The target is a UPF0033 domain-containing protein from Pseudomonadota.

Target sequence: MSRSNARTERGRRWYVGDRLHVDVRGLPCPEPLVAVLRLIDGGEAGDGLTALVSQEPLLLYPELDARGWRHRMVTPAADMPLRDGEVLLEIQRGPA

Starting minibinder: LSFIERIFYMEVSRKDAEGFLAGYKRAYEKYRGVSAKKARIMEGFIKIMQEAIDDENFEDFKIYLRLALRLQEVVLALAAAQ

Predicted starting complex, target first:
């Protein structure tokens, strides 16, 4: 019942082990930023998540800093072909 | 403190949030004929701010308003510098 509200679901989500992954590629600004922030603020991200985004989400970084979360761009595995400009972003709570 | 920064120290009621959103919609109407891309981004912010009001999640509302205003502030500052 509660998950039928489509206005709150953005992007595709899955888990690899305990780590949440979200694919927000192709979503128009500001939906990628909102999706990530909702996962963090709603507690679904636990201590971290990995996000696939269409381009580096520069407006997201001050919001992560304000929450004490850190990020880094990572090189995708050889079997994960990303288009030019797309990034794989690891986002986690706390310094280090 | 700037207006954007002061928002986060405020307790925001539903009436306050509705007032802020109405002001943002007024700004949107002013700019919609200037840039289709910027208008579409503002429409996205209007949608998520309205959703936050409907959900009575006024802490989220303040976050979304901050994002929306910072984007607009940067654009206006860059335009003024030209």
């Amino acid at each position: 019942m509660s998950r039928s509200n489509a206005r709150t679901e953005r992007g595709r989500r899955w888990y690899v082990g305990d780590r949440l992954h979200v694919d927000v590629r192709g979503l128009p600004c500001p939906e990628p930023l909102v999706a990530v922030l909702r996962l963090i603020d709603g507690g679904e991200a636990g201590d971290g998540l990995t996000a696939l985004v269409s381009q580096e989400p520069l407006l997201l970084y001050p919001e992560l800093d304000a929450r004490g979360w850190r990020h880094r761009m990572v090189t995708p595995a050889a079997d994960m072909p990303l288009r030019d400009g797309e990034v794989l972003l690891e986002i986690q709570r706390g310094p280090a | 403190l700037s207006f954007i920064e002061r928002i986060f120290y405020m307790e925001v009621s539903r009436k306050d949030a509705e007032g802020f959103l109405a002001g943002y919609k007024r700004a949107y109407e002013k700019y919609r004929g200037v840039s289709a891309k910027k208008a579409r981004i503002m429409e996205g912010f209007i949608k998520i701010m309205q959703e936050a009001i409907d959900d009575e999640n006024f802490e989220d509302f303040k976050i979304y308003l901050r994002l929306a205003l910072r984007l607009q502030e940067v654009v206006l500052a860059l335009a003024a510098a030209q």

Every structure and binding change here is predicted by computer rather than measured.

Q: The starting binder, our first baseline, has no reliable placement on the target, so its contacts are unknown. Is I48D, in its third helix, worth synthesizing for tighter binding?

A: No, it is predicted to bind worse. This variant cannot be placed either, so no contact explains the loss. The baseline changes only when a variant improves on it.

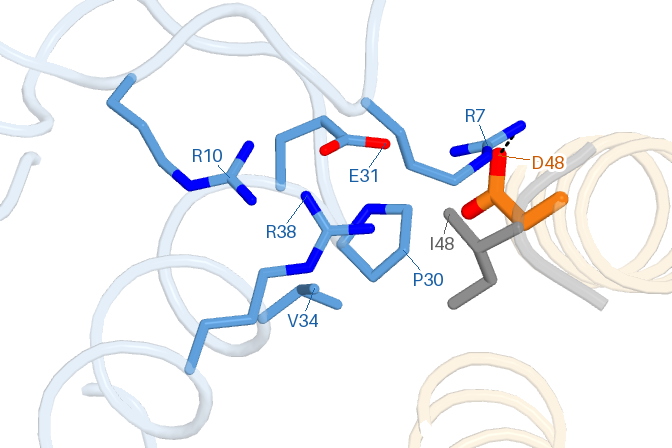
Binder mutation I48D, with the old side chain gray, the new one orange, and target residues including P30, E31 and V34 blue. Each close-up shows one of several predicted models, with close polar atoms joined by dashes; some don't hold up in repeat predictions, and the text doesn't count them.

Q: If I introduce F45R and D54L, both in helix 3, does binding go down?

A: Yes, predicted binding drops. The pose remains uncertain, and we cannot separate the two mutations' effects.

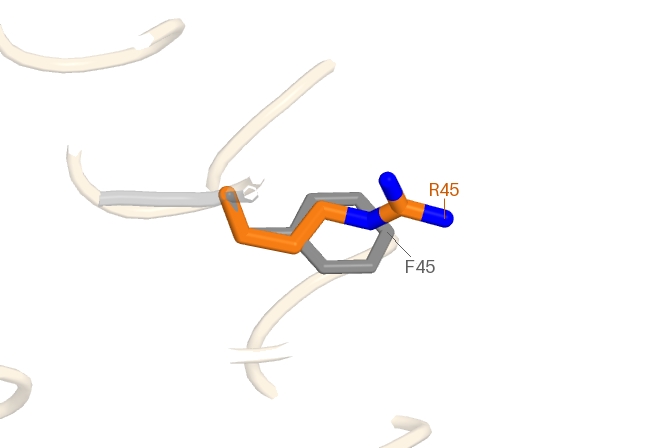
F45R, with the old binder laid onto the new pose and no target residue near enough to draw.

Q: Should F45V in helix 3, paired with Y64W in helix 4, be considered a gain-of-binding variant?

A: No, it is computed to lose binding. Shrinking one aromatic side chain and enlarging another still gives no dependable interface.

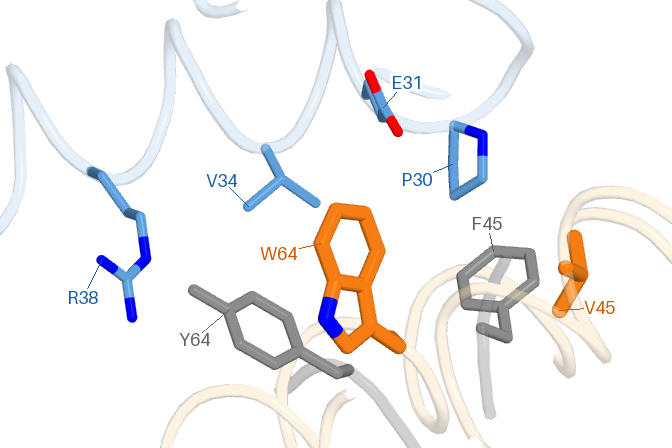
Y64W and F45V with target P30, E31, V34 and R38.

Q: May I ask whether L71V, which shortens a side chain in helix 4, is bad news for binding?

A: Neither good nor bad: the prediction is about the same, and the pose is still unresolved. We keep the starting design.

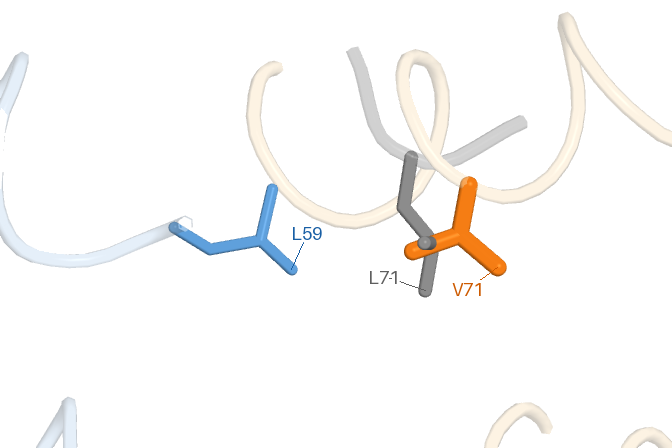
L71V beside target L59.

Q: Is a variant with F8R in helix 1 and I63L in helix 4 worth making?

A: Yes, likely so: predicted binding improves, and this becomes the baseline. The binder now has a credible pose. Its R8 forms a salt bridge with target E63, though near the like charge of target R67, and its L63 rests against target L37 and E63. Charge pairing and nonpolar fit may both help, but neither mutation is tested alone.

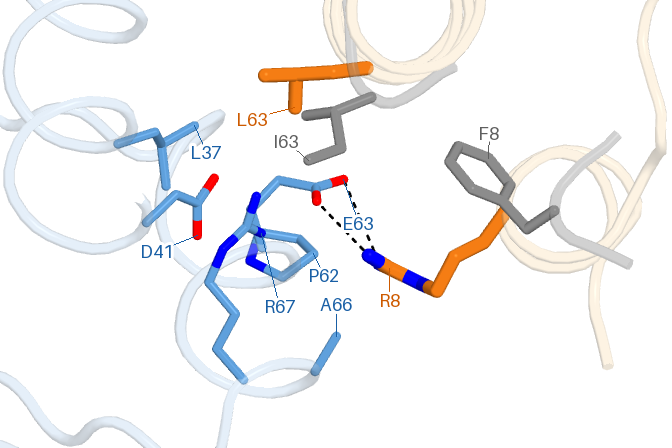
I63L and F8R with target residues including L37, E63 and R67.

Q: Binder E5 grazes target A66, binder R66 pairs with target E63 near target R67, and binder L67 lies against target L33. If I introduce E5D, R66W and L67R, does binding go down?

A: Yes, it drops sharply in the prediction, and the pose becomes unreliable. Removing a salt bridge while pushing a charge onto a nonpolar patch is a plausible cause.

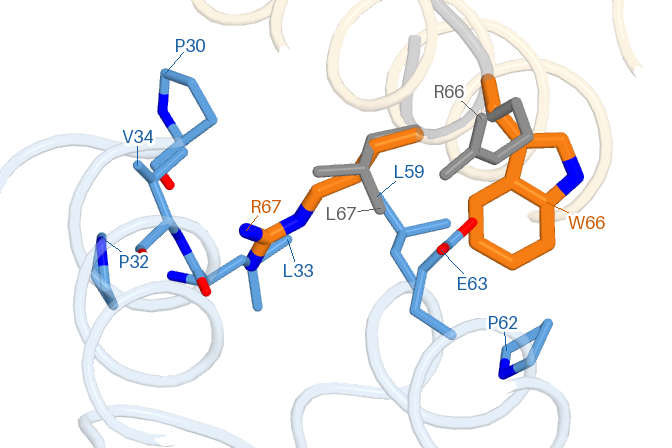
L67R and R66W, laid onto the baseline's pose, with target residues including L33, L59 and E63.

Q: Binder R70, in helix 4, lies along target P62 and E63 and forms a salt bridge with the latter. Should R70M count as a gain of binding?

A: No, it is a predicted loss. Methionine still reaches P62, but has no charge to offer E63, which probably accounts for the drop.

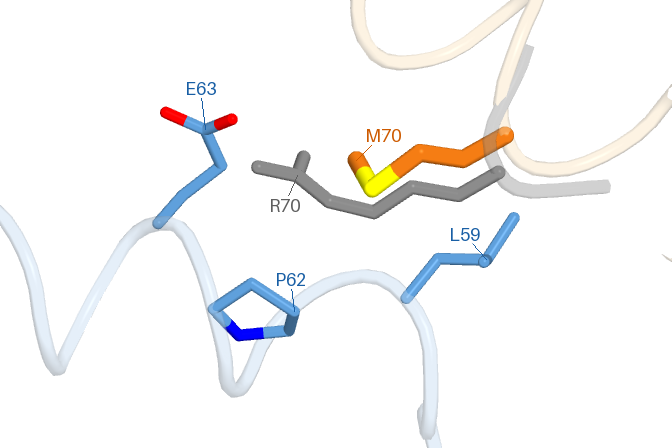
R70M with target L59, P62 and E63.

Q: Binder I41, in helix 3, sits against target C29. Is I41Q bad news?

A: No, it is very good news: modelled binding improves greatly, and Q41 joins the baseline. Glutamine keeps the C29 contact, while binder K37 gains a hydrogen bond to target Q55 and binder F45 meets target L59. A polar side chain may let this helix settle better, though its own contact does not explain the gain.

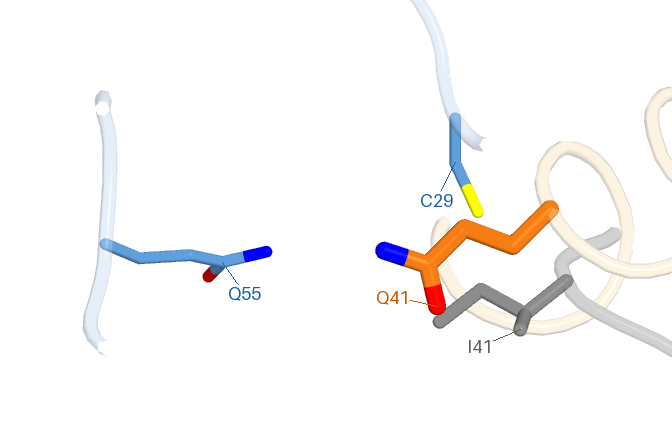
I41Q with target C29 and Q55.

Q: In this baseline, binder R70 still touches target P62 and pairs with target E63. Is R70L worth synthesizing?

A: No, it is expected to bind worse. Leucine contacts target L59 and P62 but gives up the salt bridge. As with methionine, nonpolar contact seems a poor trade for the charge.

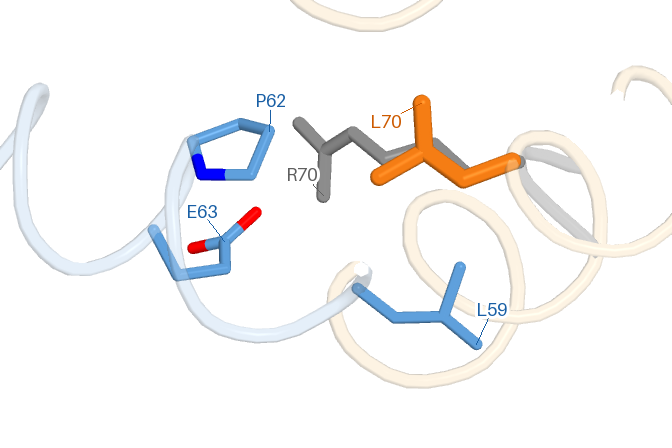
R70L with target L59, P62 and E63.

Q: Binder N57, in a loop, has no consistent partner, while binder Y64 leans on target V34 and hydrogen-bonds to target R38. If I introduce N57D and Y64D, does binding fall?

A: Yes, computed binding falls steeply, leaving no trustworthy pose. Aspartate might look a good partner for R38, but it is probably too short and polar to replace the ring against V34. N57D may also contribute.

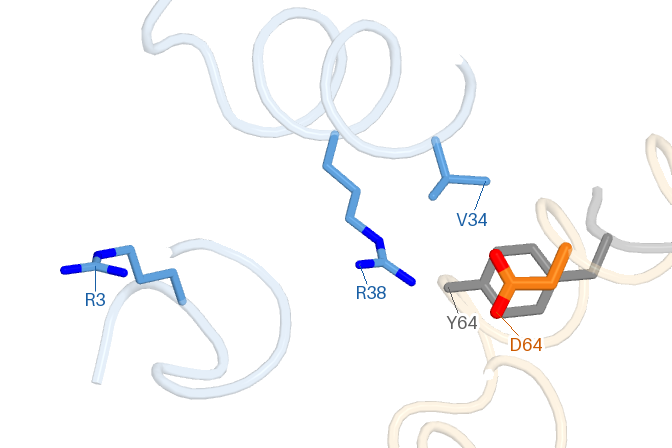
Y64D with target R3, V34 and R38.

Q: Binder R8 pairs with target E63, binder I48 touches target P30, and binder L63 meets target L37 and E63. Do R8L, I48F and L63F together gain binding?

A: No, they lose a great deal of predicted binding, and the placement becomes uncertain. A charge pair is removed, and two bulky rings may crowd the interface.

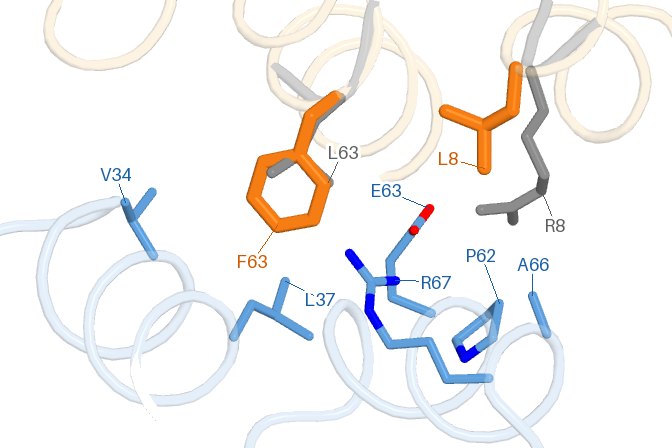
L63F and R8L, laid onto the baseline's pose, with target residues including L37, E63 and R67.

Q: Along binder helix 3, K37 hydrogen-bonds to target Q55, Q41 rests on target C29, and G44 skims target C29 and P30. Would K37Y, Q41T and G44Y be bad news?

A: Yes, very bad news in the model. Y44 contacts target P30 and hydrogen-bonds to target E31, but Y37 loses Q55 and T41 hardly reaches C29. Binder F45 and L67 also part from target L59 and L33, respectively. Perhaps a ring in place of glycine props the helix away.

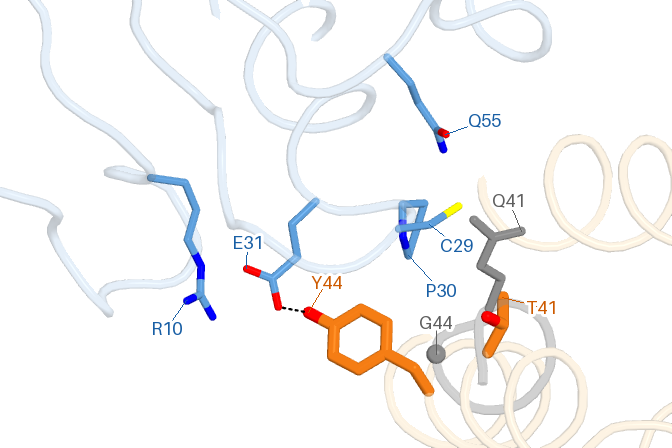
G44Y and Q41T with target residues including C29, P30, E31 and Q55.

Q: Binder D60 forms a salt bridge with target R38, binder Y64 engages target V34 and R38, and binder L67 covers target L33 and L59. Is a variant with D60E, Y64D and L67Y worth making?

A: No, it is predicted to bind far worse, with no clear pose. Both variants containing Y64D fare badly, which suggests the tyrosine matters, although neither isolates it.

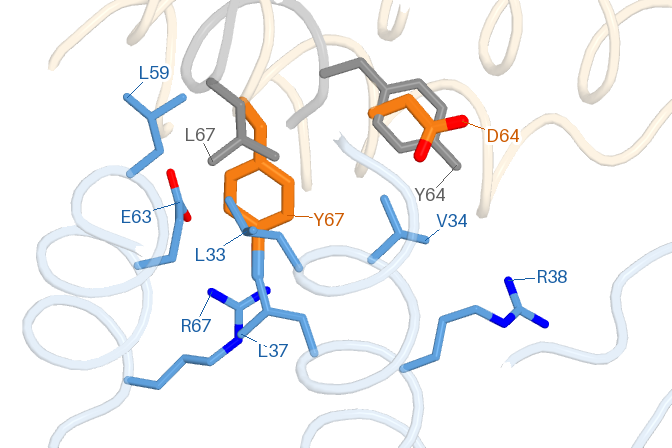
L67Y and Y64D with target residues including L33, V34, R38 and L59.

Q: Binder D54 makes no lasting contact, and binder L71 just brushes target L59. If I introduce D54E and L71V, does binding go down?

A: Yes, predicted binding drops a long way. V71 packs against L59, but binder R70 loses its salt bridge to target E63. That loss may contribute, though the contacts do not explain why such conservative mutations cost so much.

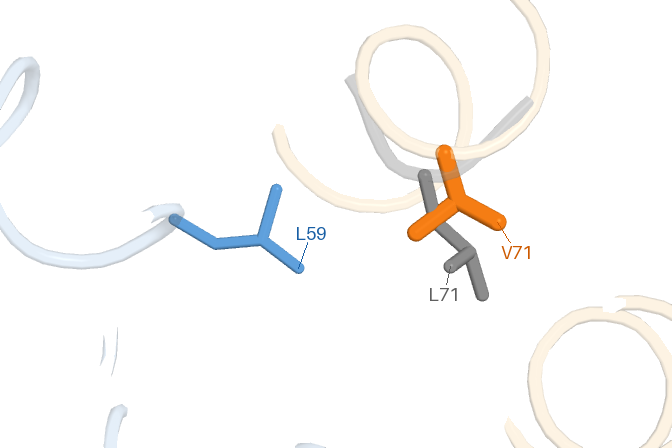
L71V with target L59.

Q: With binder D60 paired to target R38, and binder L63 against target L37 and E63, should D60S plus L63R be considered a gain?

A: No, the computed loss is large, and the binder cannot be placed reliably. Serine gives up the charge, and arginine probably suits the nonpolar L37 poorly, even with E63 nearby.

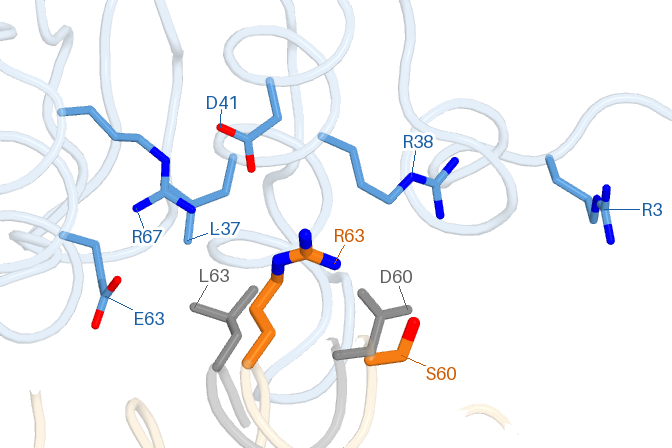
L63R and D60S with target residues including L37, R38 and E63.

Q: Suppose we change only binder D60, the partner of target R38. Is D60W bad news?

A: Yes, modelled binding weakens. Tryptophan lies against R38, and binder I48 picks up target V34, but these contacts apparently do not repay the lost salt bridge.

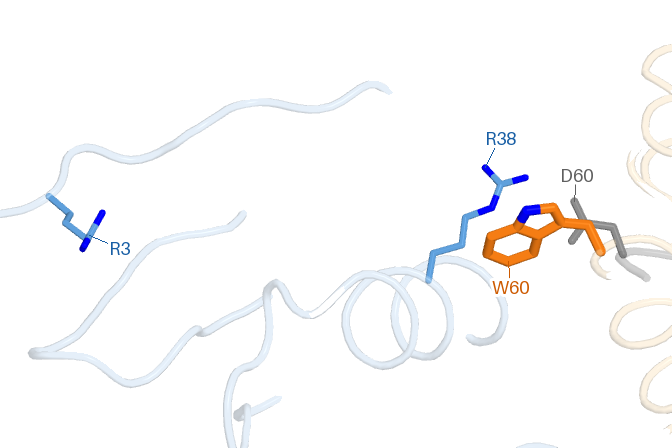
D60W with target R3 and R38.

Q: Binder L67 touches target L33 and L59, while binder R70 holds target P62 and E63. Is L67S with R70Y worth synthesizing?

A: No, it is expected to bind much worse, and no convincing pose remains. Helix 4 probably suffers from losing a nonpolar anchor and a charge pair together.

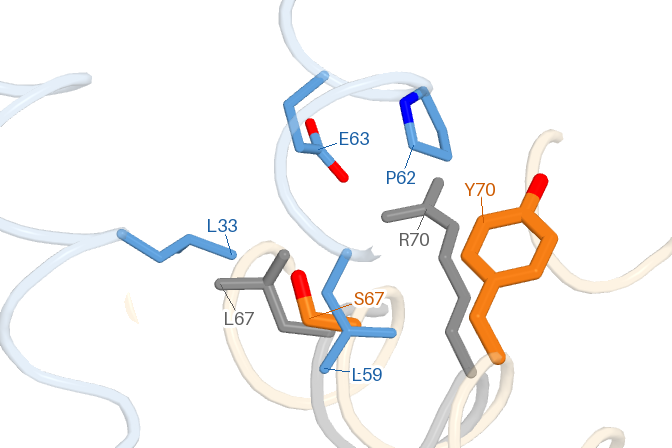
R70Y and L67S with target L33, L59, P62 and E63.

Q: In binder helix 3, F45 contacts target C29, P30 and L59, I48 meets target P30, and E51 grazes target R7. If I introduce F45L, I48V and E51Q, does binding go down?

A: No, predicted binding goes up, and all three enter the baseline. L45 keeps C29 and P30, V48 keeps P30, and Q51 has no regular partner, while binder L67 leaves target L33. Smaller nonpolar side chains may fit this target loop better, but the contacts offer no clear explanation, and no single mutation can take the credit.

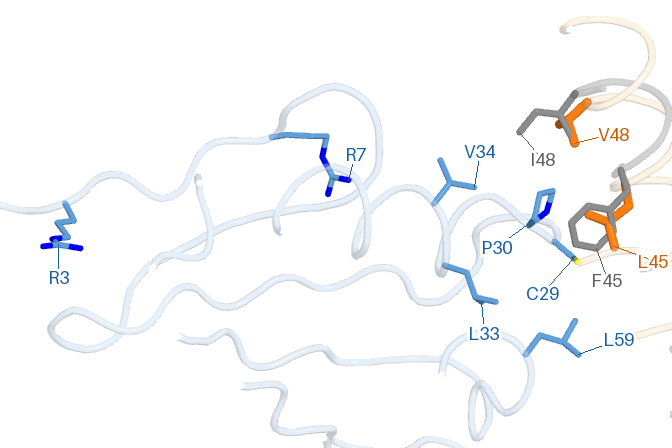
F45L and I48V with target residues including C29, P30 and L59.

Q: Binder L45 now sits on target C29 and P30. Should L45S be considered a gain-of-binding variant?

A: No, it loses binding in the prediction. Serine only brushes those residues, although binder L67 regains target L33. The loop seems to need more nonpolar surface than serine supplies.

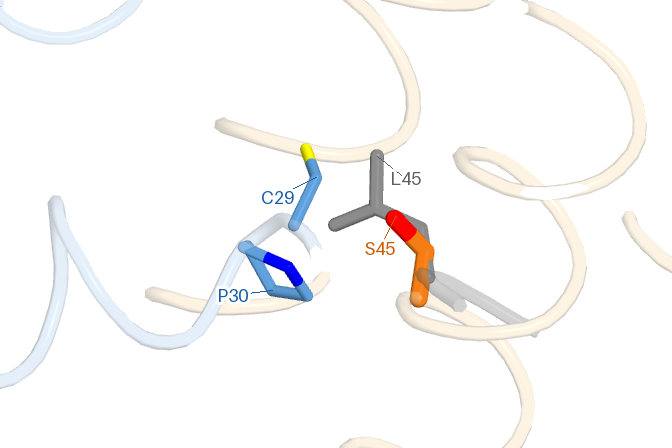
L45S with target C29 and P30.

The best design carries F8R, I41Q, F45L, I48V, E51Q and I63L, and is predicted to bind far better than the start: LSFIERIRYMEVSRKDAEGFLAGYKRAYEKYRGVSAKKARQMEGLIKVMQQAIDDENFEDFKLYLRLALRLQEVVLALAAAQ

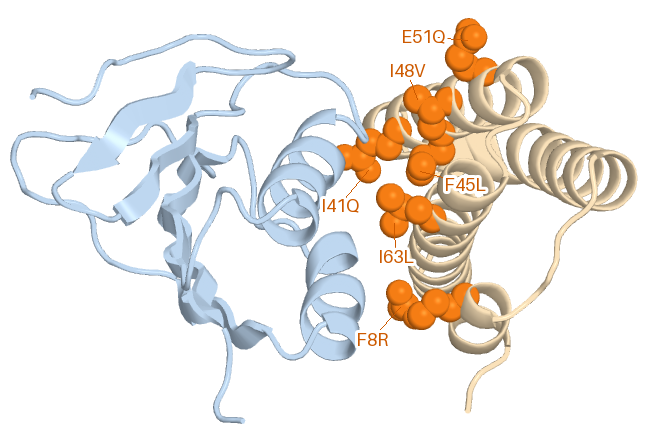
The final complex, with the target pale blue, the binder pale orange, and side chains that differ from the start as orange spheres.

So what does this target want? The predictions favor nonpolar contacts flanked by complementary charges. On binder helix 3, they favor medium-sized nonpolar L45 and V48 against the target's C29 and P30 loop, glutamine over isoleucine at 41, and K37 hydrogen-bonding to target Q55. On helix 4, binder L63 meets target L37, binder L67 and L71 cover target L59, and binder Y64 offers packing to target V34 and a hydrogen bond to target R38.

For charge, they favor an acidic binder D60 opposite target R38, and binder R8, R66 and R70 around target E63. Single mutations support the choices at binder positions 41, 45, 60 and 70, while the others rest on combined mutations or modelled contacts. The predictions disfavor trading the salt bridges at 60 and 70 for hydrophobic bulk, or shrinking 45 to serine. Less certainly, they also disfavor charges at 63, 64 or 67 and a large ring at 44.